# Shaping a minibinder for a DUF2642 protein

The target is a DUF2642 domain-containing protein from Paenibacillaceae.

Target sequence: MNVLYPYHTSPVNPSQVSPSQVSPSQIQMVSSIDPYVVEALSRLVGRCVLLETTRGAIEGAIVDVKPDHVLLQLHSRQACVRIAEIVWTMPL

Starting minibinder: PRYLRELLRRMLRLEVPLDSVEAAERAFRAFQEMMREMEREMPEEERRILRRSADAMERFFERYRRRHQ

Folding the sequences together gives this model.
Amino acid sequence: MNVLYPYHTSPVNPSQVSPSQVSPSQIQMVSSIDPYVVEALSRLVGRCVLLETTRGAIEGAIVDVKPDHVLLQLHSRQACVRIAEIVWTMPL
Amino acid sequence: PRYLRELLRRMLRLEVPLDSVEAAERAFRAFQEMMREMEREMPEEERRILRRSADAMERFFERYRRRHQ
């Protein structure tokens, strides 16, 4: 029996998202976040670091780590540094 | 920057033990060698950034050595 009604719906399986439903730009955004780097940097929260970026070196204490950036406490202000701009870091 | 992220991943795997001058020197040499290996594969834009940052790392290590002699 061929059941081809105007809409062919079944109870959705809410735990499944097919790859065809994710646009190429969403895939690129997800792949640009590196959970290993985020976790490793998170272990440095509370420590003073030398943070080398594409724009230069910054010294400060890591206050918080998010998937795409790190918040640093400098002497008199805070700086938000995108993880994509980080070259390397060294705990001090 | 695909290559800079890979460099960061590798460097975070290397702990820098700043408790001993000998251990710190070995760690800094390992960092330098890793940076040289990655530089060969990098686009010119990223190589320029890496060269600038290598100078900063050397200055930091020289300060470290003076402080812990």

Every structure and binding change here is a computed prediction, not a lab measurement.

## Helix 3 and the first loop

The first variant carries p.Ala56Thr in binder helix 3, where alanine only grazes the target's Glu52. Basically, the edit pushes predicted binding upward. Threonine brushes the target's Glu52 and Ala57, while binder Arg52 gains a hydrogen bond to the backbone of target Thr53 and binder Arg63 loses its salt bridge to target Glu59. The larger side chain may seat the helix better. This variant becomes the reference, the best design so far, on which further edits are built and judged.

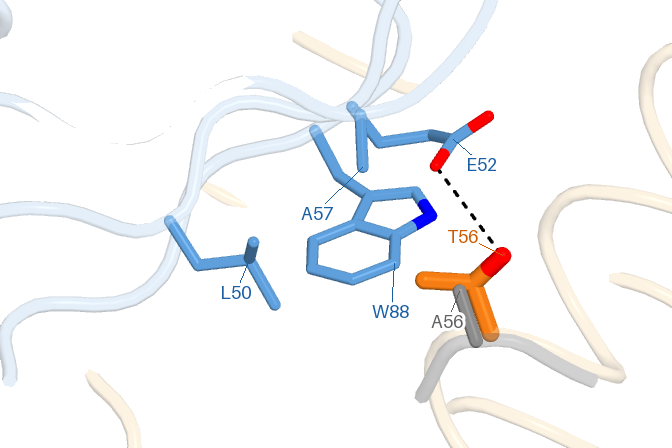
The p.Ala56Thr site, with the old side chain gray, the new one orange, and target Leu50, Glu52, Ala57 and Trp88 blue. The close-ups each come from a single predicted structure, whose polar contacts are dashed; a bond that most other predictions lack is treated as absent in the text.

Binder Val16 sits in a loop and makes no lasting target contact. Introduce p.Val16Glu and what you get is a steep decline in predicted binding. The model cannot place the binder reliably, so contacts offer no explanation.

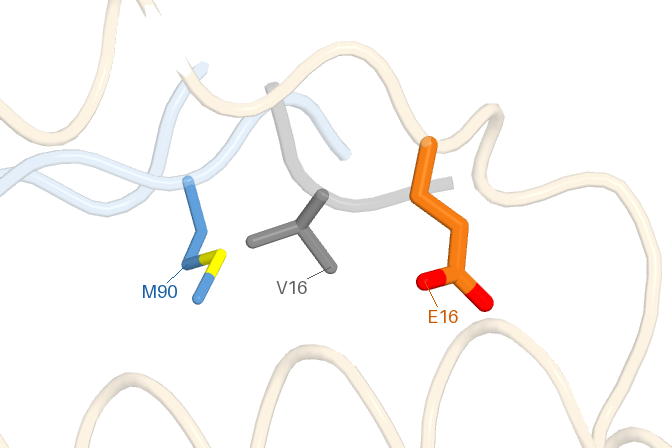
The p.Val16Glu variant laid onto the reference pose, with target Met90.

## Helix 1 and the surface around target Trp88

Arg5, in binder helix 1, hydrogen bonds to the backbone of target Ser32. If we introduce p.Arg5Gln, what we see is much tighter modelled binding. Glutamine hydrogen bonds to the target backbone at Ile83, Ala84 and Ile86, and rests against Ala84. Its amide can both donate and accept hydrogen bonds, which probably suits this stretch of backbone. Binder Leu4 also settles against target Val87. This is the new reference.

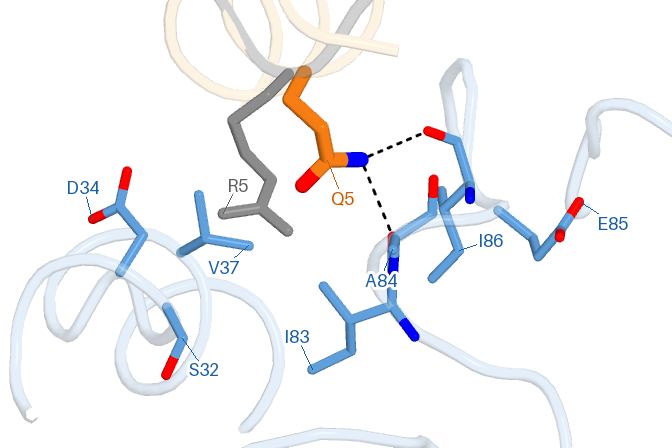
The p.Arg5Gln site with target Ser32, Ile83, Ala84 and Ile86.

The edit p.Leu8Glu replaces a helix 1 leucine nestled against target Val37, Ile86 and Val87. Introduced into the reference, it produces a large predicted loss in binding. No dependable arrangement of the complex emerges, plausibly because burying a charge among these greasy side chains is costly.

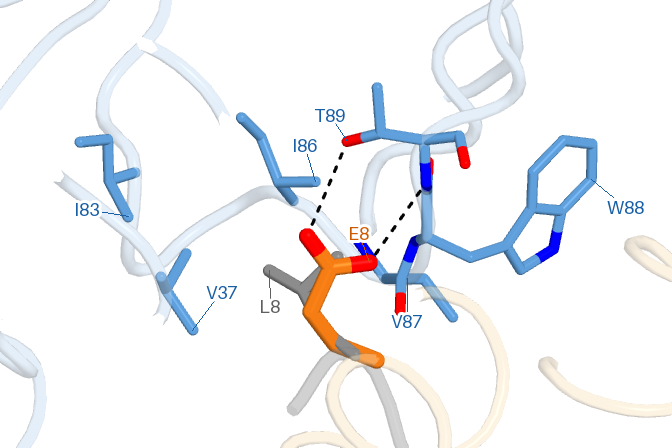
The p.Leu8Glu site with target Val37, Ile86 and Val87.

In binder helix 3, Met57 lies against target Trp88. For p.Met57Ser, the model expects binding to fall. Serine still touches that ring, but binder Ser53 stops packing against it, and binder Leu4 leaves target Val87. A small polar side chain probably covers the tryptophan less well.

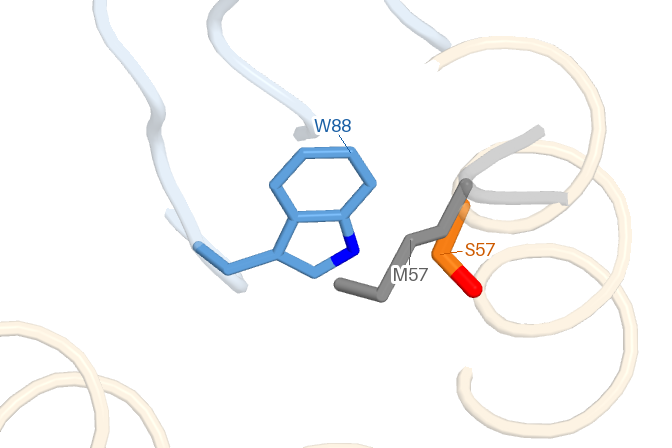
The p.Met57Ser site beside target Trp88.

Back in helix 1, p.Leu12Asp changes a residue that contacts target Val37, Ala40 and Leu41. Basically, it pushes predicted binding sharply downward. The binder's placement becomes uncertain, and the likely cause is a short, charged side chain facing the nonpolar side of a target helix.

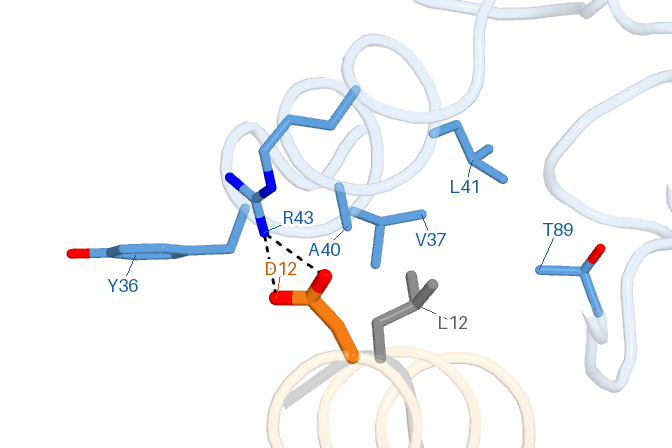
The p.Leu12Asp site with target Val37, Ala40 and Leu41.

The next variant revisits binder Leu8 and its patch of target Val37, Ile86 and Val87. Introduce p.Leu8Tyr and what you get is a large decline in computed binding. Tyrosine reaches the same residues, but binder Gln5 loses its hydrogen bonds to target Ile83 and Ala84. The ring may be too bulky to let helix 1 sit close.

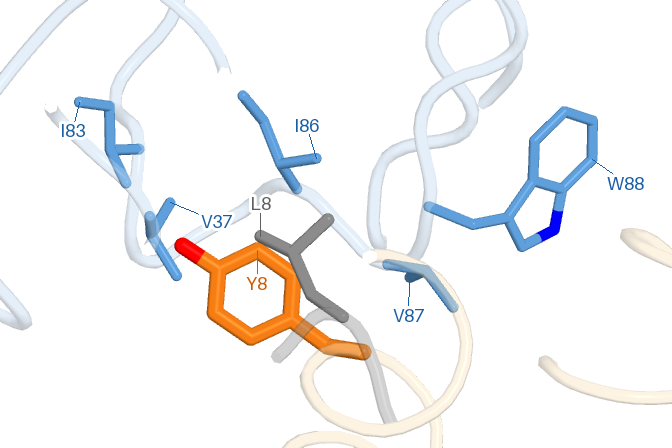
The p.Leu8Tyr site with target Val37, Ile83, Ile86 and Val87.

## The target's strands and the charged rim

Phe60, in binder helix 3, rests on target Leu50, Met90 and Leu92. If we introduce p.Phe60Trp, the prediction shows tighter binding. Tryptophan keeps target Leu50 and Met90, trades Leu92 for Pro91, and hydrogen bonds to that proline's backbone. The gain plausibly comes from a broader ring with an NH donor, which phenylalanine lacks. The edit joins the reference.

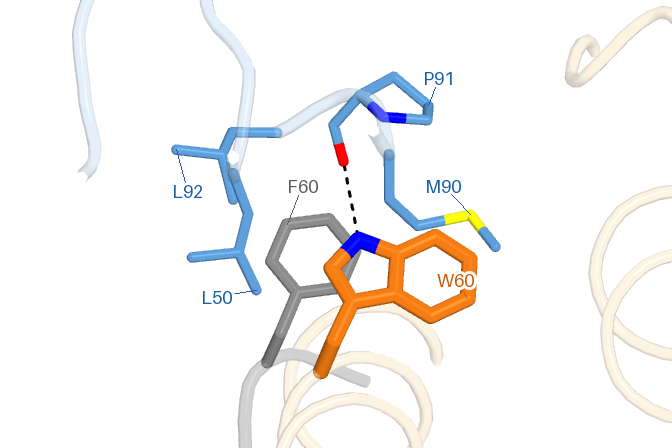
The p.Phe60Trp site with target Leu50, Met90, Pro91 and Leu92.

In the binder's loop, p.Glu15Asp shortens a side chain that forms a salt bridge with target Arg43. Introduced into the reference, it produces essentially no net change in predicted binding. Aspartate holds no persistent target contact, suggesting that the bridge contributes little. The reference keeps Glu15.

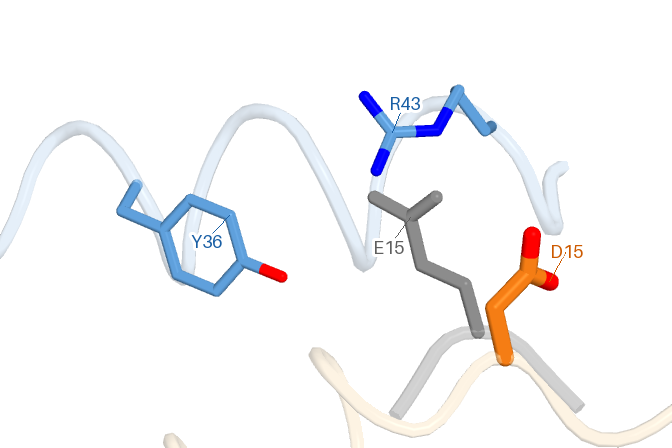
The p.Glu15Asp site with target Tyr36 and Arg43.

Binder Ser53, in helix 3, fits against target Glu52 and Trp88 and hydrogen bonds to the latter. For p.Ser53Lys, the model expects binding to fall steeply. Lysine forms a salt bridge with target Glu52 and a hydrogen bond to the backbone of target Thr53, but binder Arg52 loses those very interactions, and the hydrogen bond to target Trp88 disappears. The long side chain seems to displace its neighbor while giving up what serine offers.

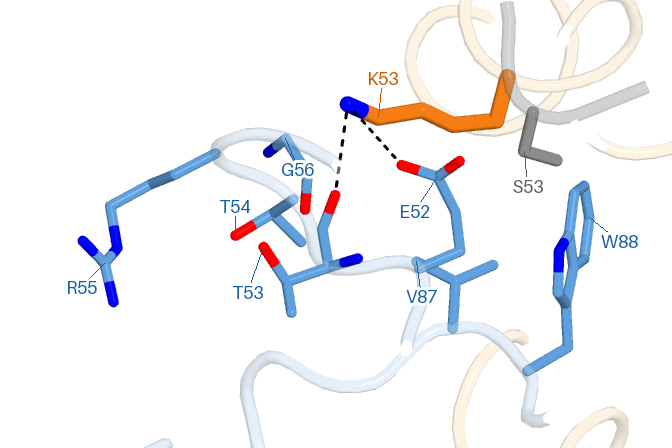
The p.Ser53Lys site with target Glu52, Thr53, Thr54 and Trp88.

## The end of helix 1

With p.Leu12Lys, a positive charge replaces the binder leucine facing target Val37, Ala40 and Leu41. Basically, this drives expected binding far down. The model finds no convincing way to dock the variant. As with aspartate, the nonpolar patch appears to reject a charge.

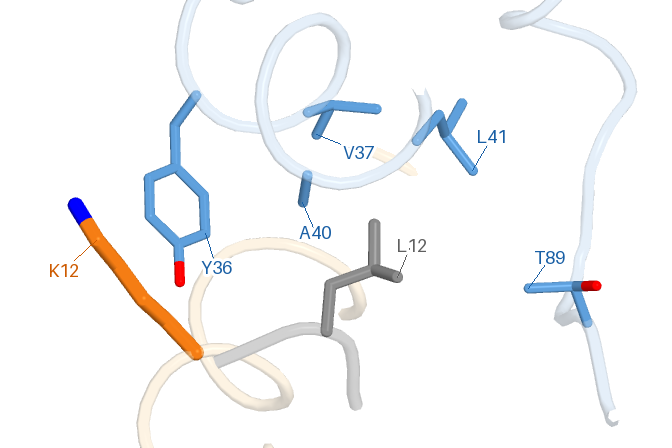
The p.Leu12Lys variant laid onto the reference pose, with target Val37, Ala40 and Leu41.

Next door, binder Arg13 leans on target Tyr36. Introduce p.Arg13Val and you get a major decline in modelled binding. The binder shifts, valine meets target Leu44 and Pro91, and binder Gln5 loses its hydrogen bonds to target Ile83 and Ala84. Valine is hydrophobic and a poor helix former, and either trait might encourage the altered pose.

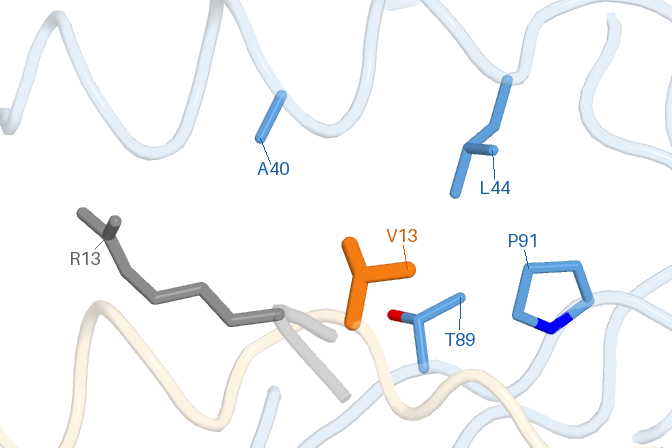
The p.Arg13Val site, with the old binder laid onto the new pose near target Leu44 and Pro91.

The edit p.Leu12Gly removes the binder side chain that touches target Val37, Ala40 and Leu41. If we introduce it, we see far looser predicted binding. Glycine has no stable hold on the target, and binder Arg9 loses its salt bridge to target Asp34. Avoiding charge is apparently not enough: the position seems to need nonpolar bulk, and glycine may also loosen the helix.

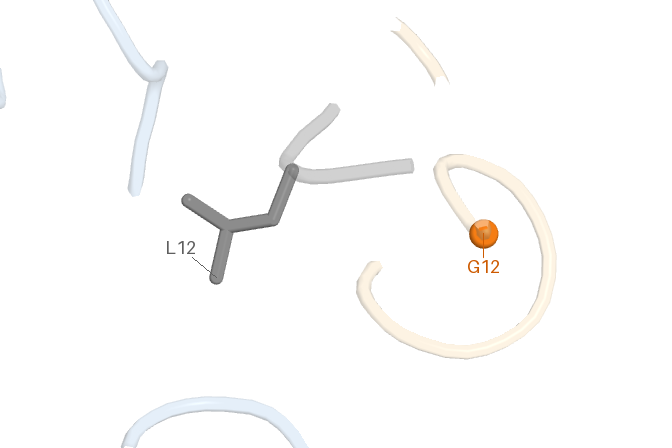
The p.Leu12Gly site, with the old binder laid onto the new pose and no target residue close enough to draw.

## Helices 2 and 3

The edit p.Met57Lys alters a binder methionine that now contacts both Trp88 and Met90 of the target. Introduced into the reference, it produces a heavy loss in computed binding. The resulting pose is too uncertain to interpret. Lysine has similar reach to methionine, so its charge is the likely problem on this hydrophobic surface.

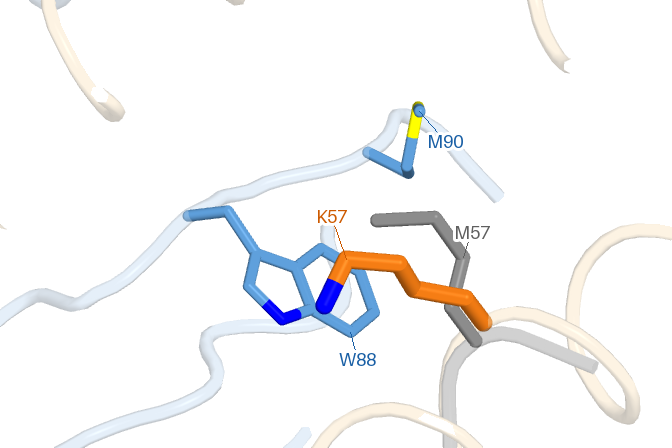
The p.Met57Lys site with target Trp88 and Met90.

Met35, in binder helix 2, has no regular contact with the target. For p.Met35Arg, the model expects binding to fall a long way. Arginine does not engage the target either, and contacts gained elsewhere, such as binder Phe31 with target Trp88, do not explain the drop. The charge might disturb the binder's own packing.

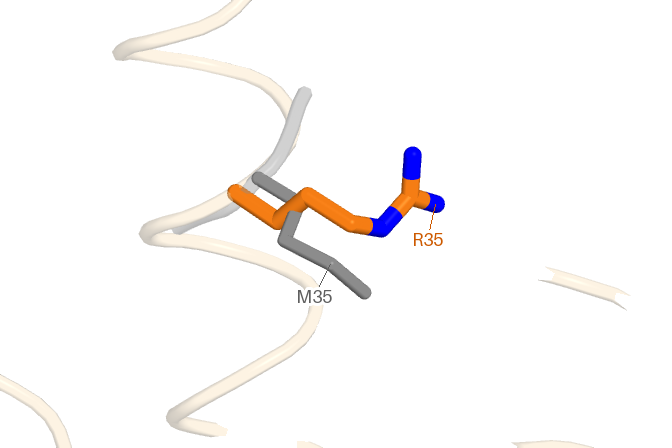
The p.Met35Arg site, with no target residue near enough to show.

With p.Met57Phe, an aromatic ring replaces the binder methionine lying on target Trp88 and Met90. Basically, predicted binding stays about where it is. Phenylalanine keeps both partners, while binder Met11 and Phe28 pick up target Met90 and binder Leu18 loses target Pro91. Taken with serine and lysine, this suggests that a sizeable nonpolar side chain is what matters here. The reference keeps Met57.

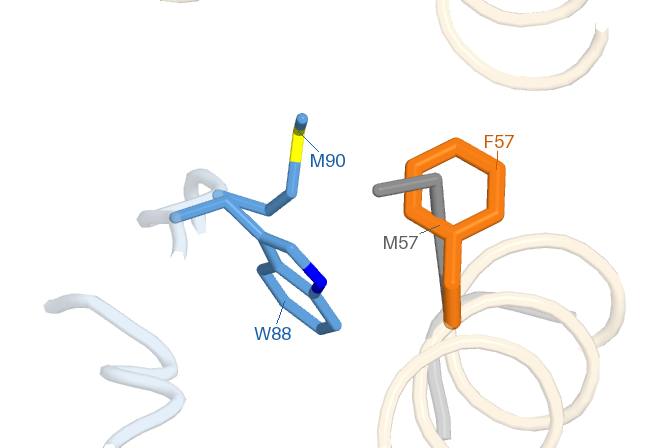
The p.Met57Phe site with target Trp88 and Met90.

## The whole interface

The best design overall is p.Arg5Gln/p.Ala56Thr/p.Phe60Trp. It is predicted to bind far better than the starting design, with a confidently modelled interface.

Final sequence: PRYLQELLRRMLRLEVPLDSVEAAERAFRAFQEMMREMEREMPEEERRILRRSADTMERWFERYRRRHQ

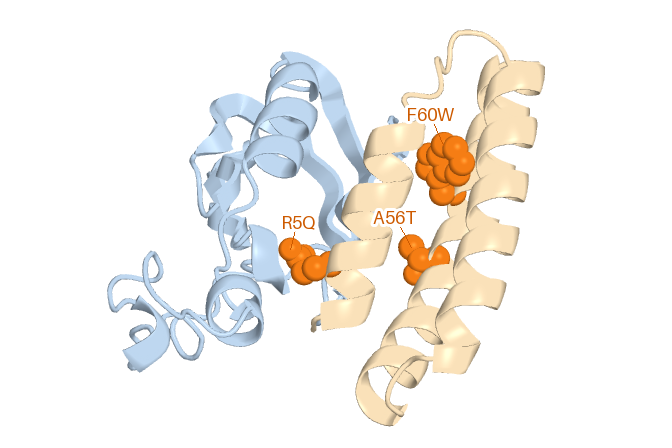
The final complex, with the target pale blue, the binder pale orange, and the side chains changed by p.Arg5Gln/p.Ala56Thr/p.Phe60Trp as orange spheres.

The predictions favor a well-fitted hydrophobic center flanked by hydrogen bonds to the target's backbone. On binder helix 1, that means glutamine at position 5 for the backbone of target Ile83, Ala84 and Ile86, and leucines at 8 and 12 for the nonpolar surface around target Val37.

On binder helix 3, they favor a small polar serine at 53 beside target Trp88, and threonine at 56, which hydrogen bonds to target Glu52 in the final model. Position 57 suits methionine or phenylalanine over target Trp88 and Met90, and position 60 suits tryptophan, which can both pack and reach the backbone of target Pro91.

The predictions argue against charge at binder positions 8, 12 and 57, tyrosine at 8, lysine at 53, and very small side chains at 12 or 57. They also favor keeping binder Arg13, Val16 and Met35: even residues with little or no target contact can matter greatly to modelled binding.